User: What is the target?

Expert: It is a bacterial leucine-rich repeat surface protein of the BspA family, possibly just one domain of it. The binder is a nanobody.

User: Here are the starting sequences.

Target: MKYTPKTKKELKTLCNDLSINLGDIDTSLITDMSQLFLNTERMNFSGIENWNVSNVEDMYSMFSDCKNFTSDLSRWNVSNVEDMRGMFYGCNSFTSDLSKWDTNKVIDMAFMFCDCNSFNADLSNWNVSNVEDMSYMFFHCKNFTSDLSRWNVSNVENMRGMFDDIPGYIKPNWCE

Nanobody: EVQLVESGGGLVQAGGSLRLSCVASGITDLDGEMAWYRQPPGNERDWVATIYYPFTLYADSVKGRFTVSRDNAKNTLYLQMNSLEPEDTATYYCWDFESKIWGQGTLVTVSS

Predicted structure:
Amino acid sequence: MKYTPKTKKELKTLCNDLSINLGDIDTSLITDMSQLFLNTERMNFSGIENWNVSNVEDMYSMFSDCKNFTSDLSRWNVSNVEDMRGMFYGCNSFTSDLSKWDTNKVIDMAFMFCDCNSFNADLSNWNVSNVEDMSYMFFHCKNFTSDLSRWNVSNVENMRGMFDDIPGYIKPNWCE
Amino acid sequence: EVQLVESGGGLVQAGGSLRLSCVASGITDLDGEMAWYRQPPGNERDWVATIYYPFTLYADSVKGRFTVSRDNAKNTLYLQMNSLEPEDTATYYCWDFESKIWGQGTLVTVSS
């Protein structure tokens, strides 16, 4: 690891330098990755798969509008994340297998996969019992088919637009 | 209290552009969810676009042609409408999701 940023500002500076391979960055000290790649010019995310995100608490809009983002995040430890609002908003090519993510601390998933046209991971086993906002979470997820009927949504206060414009998708019984 | 006033409507030829404005007063959450709707003559109101900072959403019929934006310094929500078609003819309304308040609307007429 060539770089060990201690702050979000230092990490963002490194990520905005397109000459830096993301795999050279030790992210273990970072707790806030909100908006890290929002409006990025970066096209190559190679190495991000190996980031240590185990101390991250905030991933708000982390990859928002990263239309070419295709990295495999299946091995990420997201167990401390509380905010995933808009994390993959507009990630048209994103297809990563997120089925094993530990989402038990997440409070906000609004817009998380909004406009993720290629996304179709199996999310049936996610623990969403602490989530309070799922508005627009899968809006325009044209290929999404995961069966969410067993989700515990008892704390969700906003589901507006959650499954709008998904061709042929059968909403869970708990969705009004 | 919350008050919304739309303006910028008018008559335009197909292929033309208009920019609608919605001046909002009494809004306390400047990043809150707001939307544009439209009511074609003799029809119900249809959703057009939503802004919920930093996210924007568009109906399929306007995606790529319309852009919603917000200038918080002016308390103003905008709808930039490009490549207008006769089917875009409607009274356009802004909507605030928190207060559940409509503006009075601004008429857009697109001639062929």
């Amino acid at each position: 690891m060539k770089y060990t940023p201690k702050t979000k500002k230092e990490l963002k500076t490194l990520c905005n330098d397109l000459s830096i391979n993301l795999g050279d960055i030790d992210t273990s000290l970072i707790t806030d990755m909100s908006q890290l790649f929002l409006n990025t010019e970066r096209m190559n995310f190679s190495g991000i798969e190996n980031w240590n995100v185990s101390n991250v608490e905030d991933m708000y809009s982390m990859f928002s509008d990263c239309k070419n983002f295709t990295s495999d995040l299946s091995r990420w430890n997201v167990s401390n994340v509380e905010d995933m609002r808009g994390m993959f908003y507009g990630c048209n090519s994103f297809t990563s297998d997120l089925s094993k993510w530990d989402t038990n601390k997440v409070i906000d998933m609004a817009f998380m996969f909004c406009d993720c046209n290629s996304f179709n991971a199996d999310l049936s086993n996610w623990n969403v019992s602490n989530v309070e906002d799922m508005s627009y979470m899968f809006f325009h997820c044209k290929n999404f088919t995961s069966d969410l009927s067993r989700w515990n949504v008892s704390n969700v206060e906003n589901m507006r637009g959650m499954f709008d414009d998904i061709p042929g998708y059968i909403k869970p019984n708990w969705c009004e | 209290e919350v008050q919304l006033v739309e303006s910028g409507g008018g008559l335009v030829q197909a292929g033309g552009s208009l920019r609608l404005s919605c001046v909002a007063s009494g809004i306390t959450d400047l990043d809150g969810e707001m939307a544009w709707y439209r009511q074609p003559p003799g029809n119900e109101r249809d959703w057009v676009a939503t802004i919920y900072y930093p996210f924007t959403l568009y109906a399929d019929s306007v995606k790529g042609r319309f852009t919603v934006s917000r200038d918080n310094a002016k308390n103003t929500l905008y709808l930039q409408m490009n490549s207008l078609e006769p089917e875009d003819t409607a009274t356009y309304y802004c909507w605030d999701f928190e207060s559940k308040i409509w503006g009075q609307g601004t008429l857009v007429t697109v001639s062929s």

Where do they meet?

Expert: The site lies in target loops, where aromatic Tyr89, Phe111, Tyr136 and Phe139 sit among charged residues such as Arg85 and Arg160. The nanobody contacts it through CDR2, Glu33 in CDR1, Phe97 in CDR3 and part of its framework. Numbering is sequential along each chain, not an antibody scheme. All structures and binding outcomes here are predicted by computer, not measured.

User: What do Tyr52Pro, Phe55Ala and Leu57Ile do together in CDR2?

Expert: Predicted affinity decreases sharply, and the variant has no reliable placement. The original side chains all lie against target Phe111, with Phe55 also reaching Arg85, Gly86 and Tyr89. Removing two rings probably costs much of that packing, though no single replacement can be blamed.

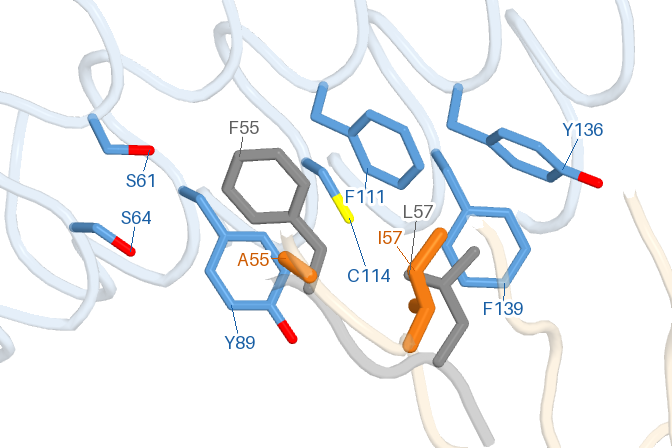
Leu57Ile and Phe55Ala near target Tyr89, Phe111 and Tyr136, with old side chains gray, new ones orange and target residues blue. Each close-up shows one of several predicted models, with close polar atoms joined by dashes; the text goes by what most predictions agree on, which may be fewer bonds.

User: And Tyr52Phe alone?

Expert: Predicted affinity is essentially unchanged. Either ring rests against target Phe111, so the hydroxyl seems dispensable in this setting. The starting design remains the current lead.

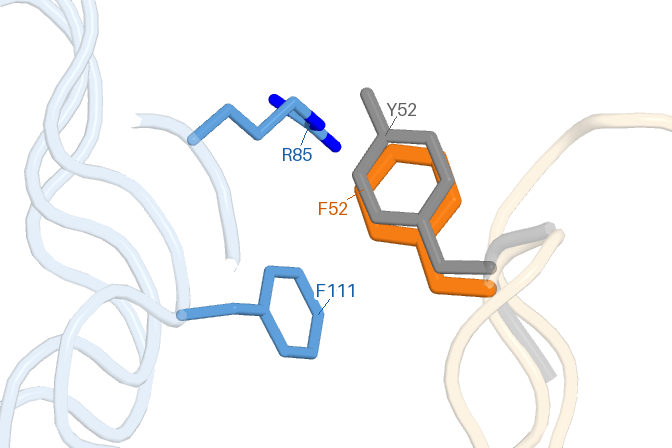
Tyr52Phe beside target Arg85 and Phe111.

User: What about Met34Leu, Leu57Phe and Phe97Asp?

Expert: There is a large decrease in predicted affinity, with no dependable binding orientation. Met34, in CDR1, has no steady target contact, but Leu57 touches target Phe111, Tyr136 and Phe139, and Phe97 lies against target Arg160. Added bulk at 57 or the lost ring at 97 could be responsible.

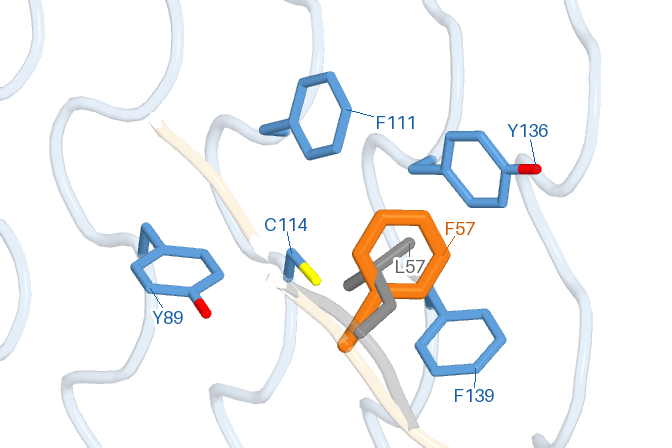
Leu57Phe near target Phe111, Tyr136 and Phe139.

User: How does Phe55Gly fare?

Expert: Predicted affinity decreases. Lacking a side chain, glycine only grazes target Tyr89 and Phe111. Binder Glu33 and Tyr52 gain hydrogen bonds, but in the framework Trp47 loses target Phe139, and Asp60 loses target His140 and Lys142. The ring may help seat the whole nanobody.

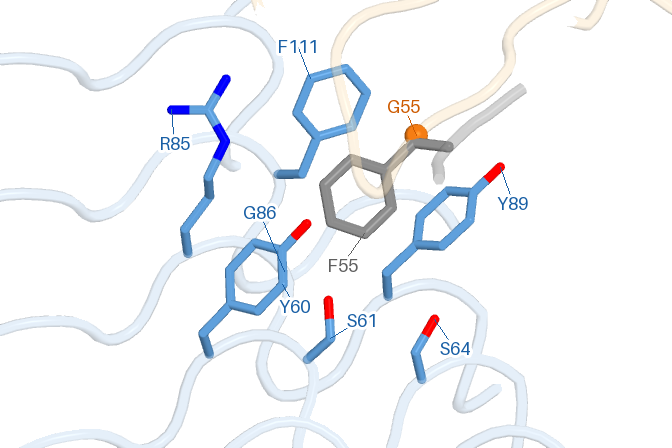
Phe55Gly near target Arg85, Gly86, Tyr89 and Phe111.

User: What happens with Glu33Trp and Pro54Tyr?

Expert: Predicted affinity decreases steeply, and no convincing complex emerges. Glu33 normally hydrogen-bonds to target Tyr136 and forms a salt bridge with Arg160, a charge pairing tryptophan cannot supply. Pro54, in CDR2, only brushes target Tyr60 and Ser61. Either bulky newcomer might disrupt the fit.

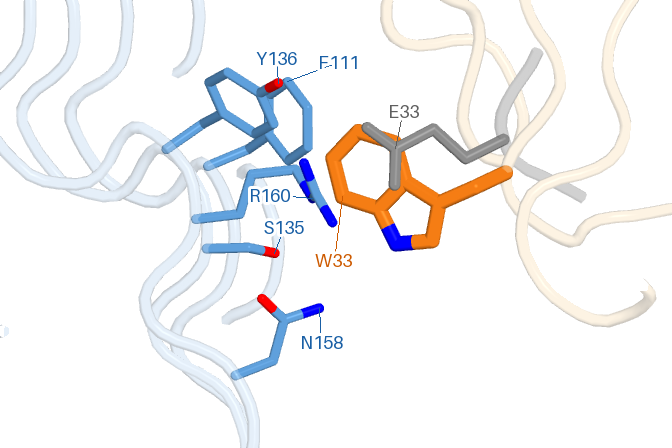
Glu33Trp near target Tyr136, Asn158 and Arg160.

User: And Thr56Arg with Leu57Ile?

Expert: Predicted affinity increases, making this variant the current lead. Position 56 keeps its backbone hydrogen bond to target Tyr89, while Ile57 holds Tyr136 and Phe139 but leaves Phe111. Branched isoleucine may suit that aromatic patch, but the contacts don't explain the gain or show which replacement provides it.

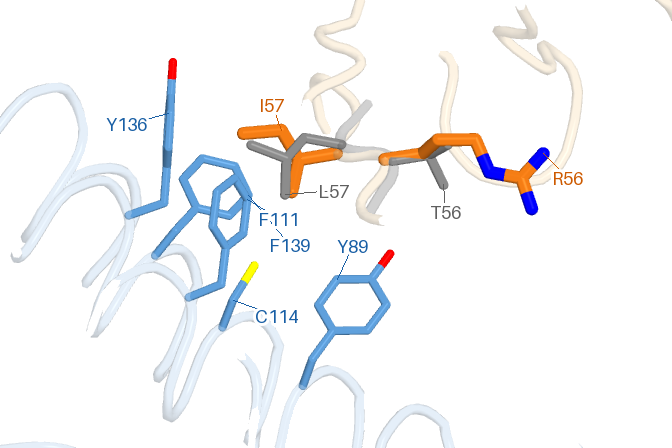
Leu57Ile and Thr56Arg near target Tyr89, Tyr136 and Phe139.

User: From there, what do Glu33Gln and Arg56Thr do?

Expert: They decrease predicted affinity. Neutral Gln33 hydrogen-bonds to target Ser135, giving up Tyr136 and the Arg160 salt bridge. Thr56 keeps the backbone bond. Binder Thr50 and Tyr52 gain hydrogen bonds, while Asp60 loses one. The missing salt bridge is a plausible cause, although removing Arg56 may also count.

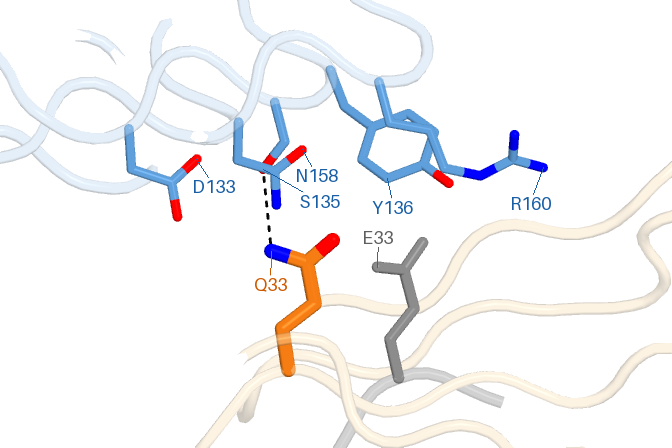
Glu33Gln near target Ser135, Tyr136 and Arg160.

User: What about Phe55Gly, Ile57Pro and Phe97Val?

Expert: The decrease in predicted affinity is large, and the binding position becomes uncertain. All three replace side chains that lie against the target, and proline also constrains the CDR2 backbone. Phe55Gly is unfavorable alone in the starting design, so it probably contributes.

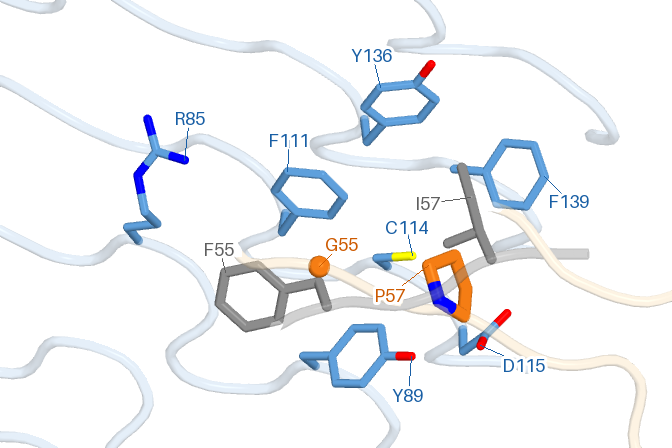
Ile57Pro and Phe55Gly near target Tyr89, Phe111, Tyr136 and Phe139.

User: And Pro54Gly?

Expert: Predicted affinity increases, and Gly54 joins the current lead. Like proline, it only skims target Tyr60. The gains are elsewhere: binder Tyr53 meets target Arg85, Tyr52 hydrogen-bonds to Asp133, and Glu33 settles against Arg160. Glycine's backbone freedom may let the loop fit more closely.

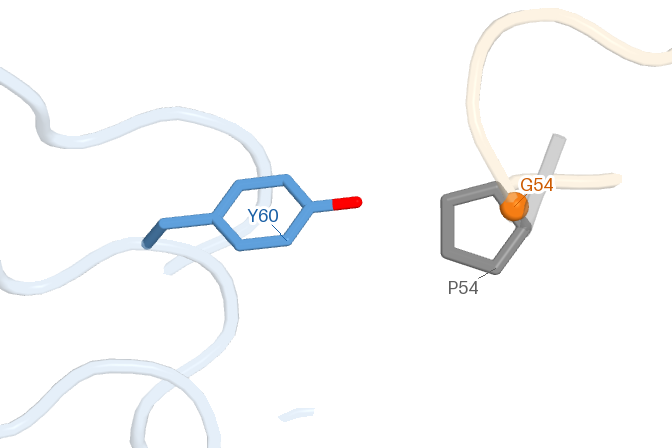
Pro54Gly beside target Tyr60.

User: How do Met34Leu, Tyr53Leu and Lys100Gly fare?

Expert: Predicted affinity increases, and all three enter the current lead. In CDR2, Leu53 keeps target Arg85 and adds Phe111, a natural partner for a hydrophobic side chain. Binder Tyr52 switches a hydrogen bond from target Asp133 to Asn158. Positions 34 and 100, the latter in CDR3, have no steady target contact before or after, but could act indirectly, so the credit stays with the group.

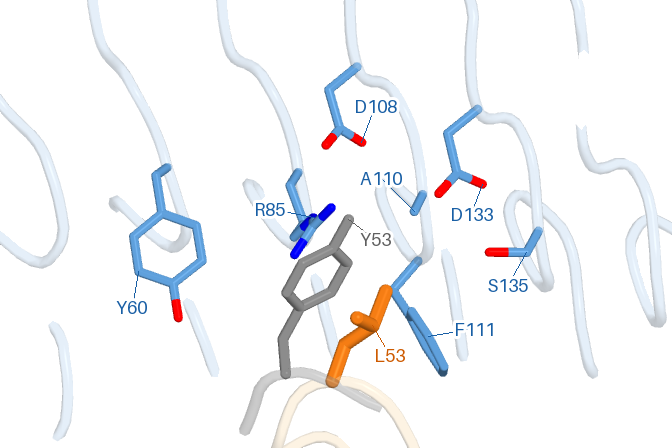
Tyr53Leu near target Arg85, Phe111 and Asp133.

User: What about Thr50Phe, Leu53Gln and Phe55Val?

Expert: Predicted affinity decreases greatly, with no trustworthy docking. Thr50, in CDR2, lightly contacts target Tyr136, and a ring there might crowd it. Polar glutamine and small valine could also weaken the packing around target Arg85 and Phe111. Their effects can't be separated.

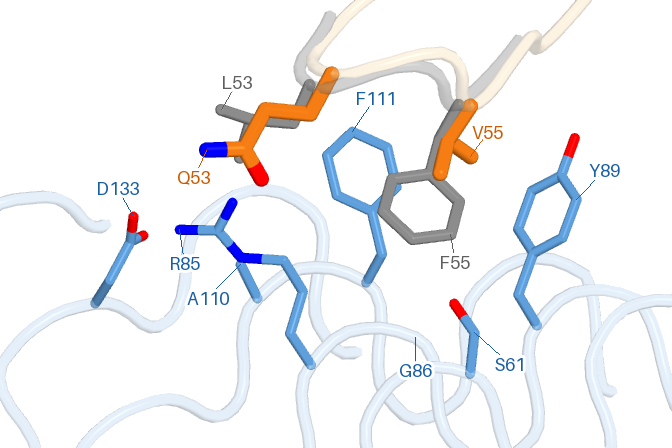
Phe55Val and Leu53Gln, laid onto the earlier design's pose, near target Arg85, Tyr89 and Phe111.

User: And Tyr52Gln, Phe55Tyr and Ile57Phe?

Expert: These bring a large decrease in predicted affinity. In the current lead, Tyr52 lies against target Phe111, Tyr136 and Arg160 and hydrogen-bonds to Asn158 and Arg160. Gln52 keeps only Phe111. Tyr55 retains its packing and adds hydrogen bonds, while Phe57 reaches Phe111 as binder Leu53 loses it. The losses at 52 look the likeliest cause, though bulk at 57 may contribute.

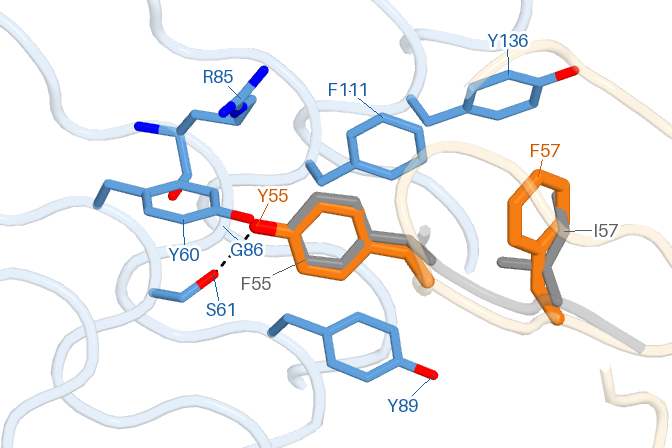
Phe55Tyr and Ile57Phe near target Arg85, Tyr89, Phe111 and Tyr136.

User: What does Phe55Leu do alone?

Expert: It sharply decreases predicted affinity. Leucine still touches target Tyr89 and Phe111 but misses Arg85 and Gly86. Binder Ile57 gains Phe111, and Lys63 hydrogen-bonds to target His140, without compensating. Being hydrophobic is apparently not enough at 55.

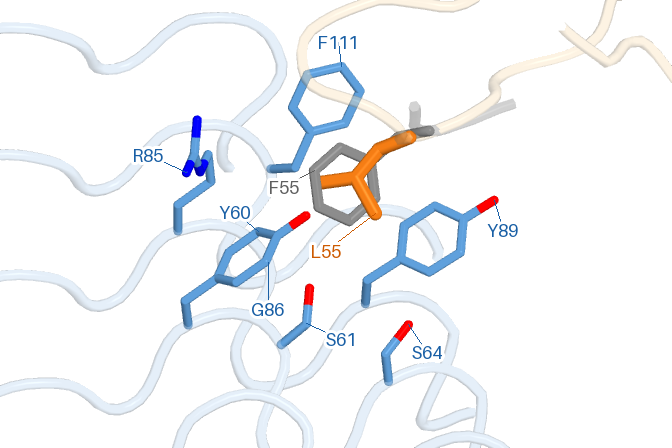
Phe55Leu near target Arg85, Gly86, Tyr89 and Phe111.

User: And Tyr52Asp?

Expert: Predicted affinity decreases a great deal. Aspartate keeps only target Phe111, losing Tyr136, Asn158 and Arg160, and binder Leu53 trades Phe111 for target Tyr60. Despite its charge, aspartate forms no salt bridge with Arg160. It is probably too short and polar to replace the ring.

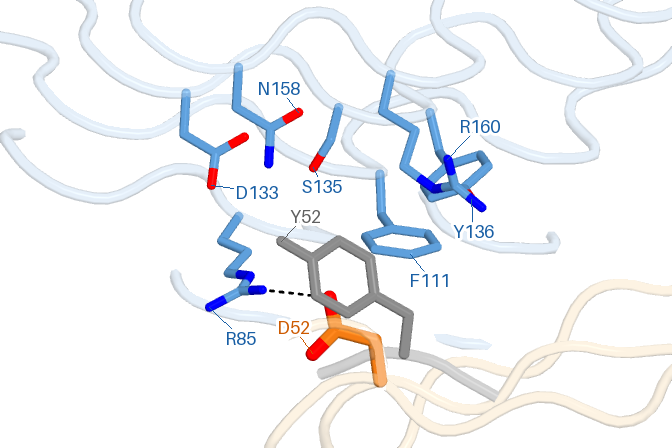
Tyr52Asp near target Phe111, Tyr136, Asn158 and Arg160.

User: What about Phe55His?

Expert: The result is a steep decrease in predicted affinity. Like leucine, histidine keeps target Tyr89 and Phe111 but not Arg85 or Gly86, and binder Glu33 stops resting against target Tyr136. This smaller, more polar ring seems unable to span the same surface.

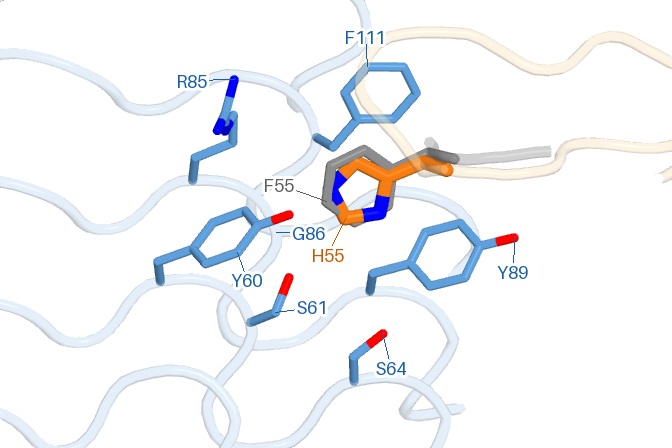
Phe55His near target Arg85, Gly86, Tyr89 and Phe111.

User: How do Tyr52Leu and Leu53Tyr fare?

Expert: Predicted affinity decreases. Leu52 retains target Phe111 and Tyr136 but loses Asn158 and Arg160. Tyr53 keeps Arg85 and Phe111, adds Ala110 and hydrogen-bonds to Asp133. Those additions apparently don't offset the losses next door, though neither replacement is isolated.

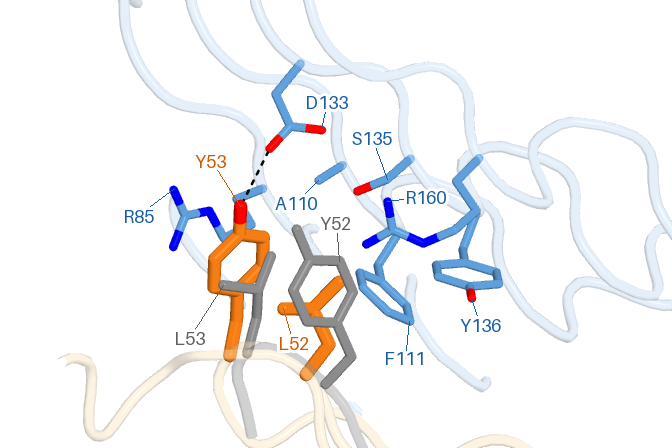
Leu53Tyr and Tyr52Leu near target Arg85, Phe111, Asp133 and Tyr136.

User: And Phe55Tyr by itself?

Expert: Predicted affinity stays about level, so the current lead keeps Phe55. Tyrosine preserves all the ring's contacts and hydrogen-bonds to target Ser61 and the Arg85 backbone. Those bonds may only repay the cost of taking the hydroxyl out of water. This also suggests that the earlier loss with Tyr52Gln and Ile57Phe comes from one or both of those replacements.

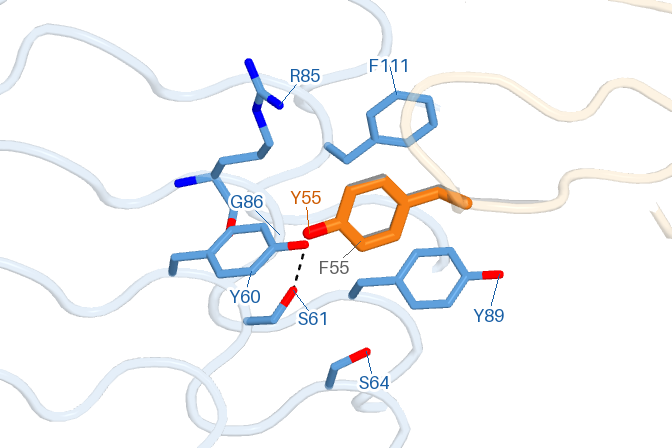
Phe55Tyr near target Ser61, Arg85, Tyr89 and Phe111.

User: Which design is best overall?

Expert: It is the one carrying Met34Leu, Tyr53Leu, Pro54Gly, Thr56Arg, Leu57Ile and Lys100Gly. Its predicted affinity increases greatly over the start, and its interface is modelled with confidence.

Final sequence: EVQLVESGGGLVQAGGSLRLSCVASGITDLDGELAWYRQPPGNERDWVATIYLGFRIYADSVKGRFTVSRDNAKNTLYLQMNSLEPEDTATYYCWDFESGIWGQGTLVTVSS

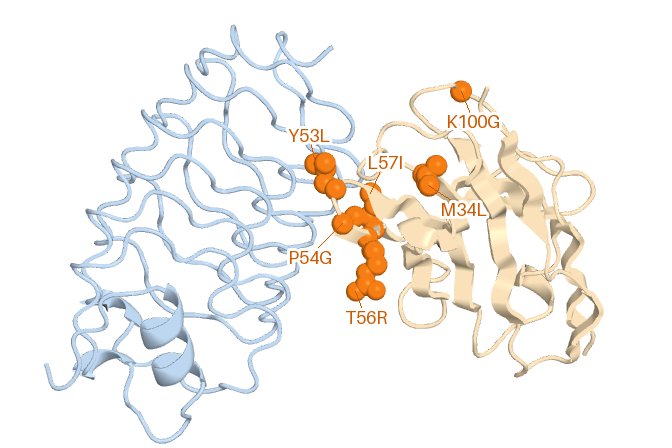
The whole final complex, with the target pale blue, the binder pale orange and side chains that differ from the start as orange spheres.

User: What does this target want from a binder?

Expert: The predictions favor a largely hydrophobic CDR2 built around two rings. Binder position 55 does best with phenylalanine or tyrosine, spanning target Arg85, Gly86, Tyr89 and Phe111. Position 52 suits tyrosine, which links target Phe111 and Tyr136 with Asn158 and Arg160. Phenylalanine matches it in the starting design, before those hydrogen bonds form.

Between the rings, flexible Gly54 is favored over proline. Leu53 against target Arg85 and Phe111, Ile57 against Tyr136 and Phe139, and Arg56 are also favored, though each is supported only in combination.

Around this core, the best prediction keeps acidic Glu33 and aromatic Phe97 against target Arg160. Framework Trp47, Asp60 and Lys63 meet target Phe139, Lys142 and Asp115 respectively, but no variant replaces them.

The predictions argue against glycine, leucine or histidine at 55, against aspartate at 52 and, less firmly, against removing the charge at 33 or putting phenylalanine at 57. They give no reason to trade the packing of either CDR2 ring for extra hydrogen bonds.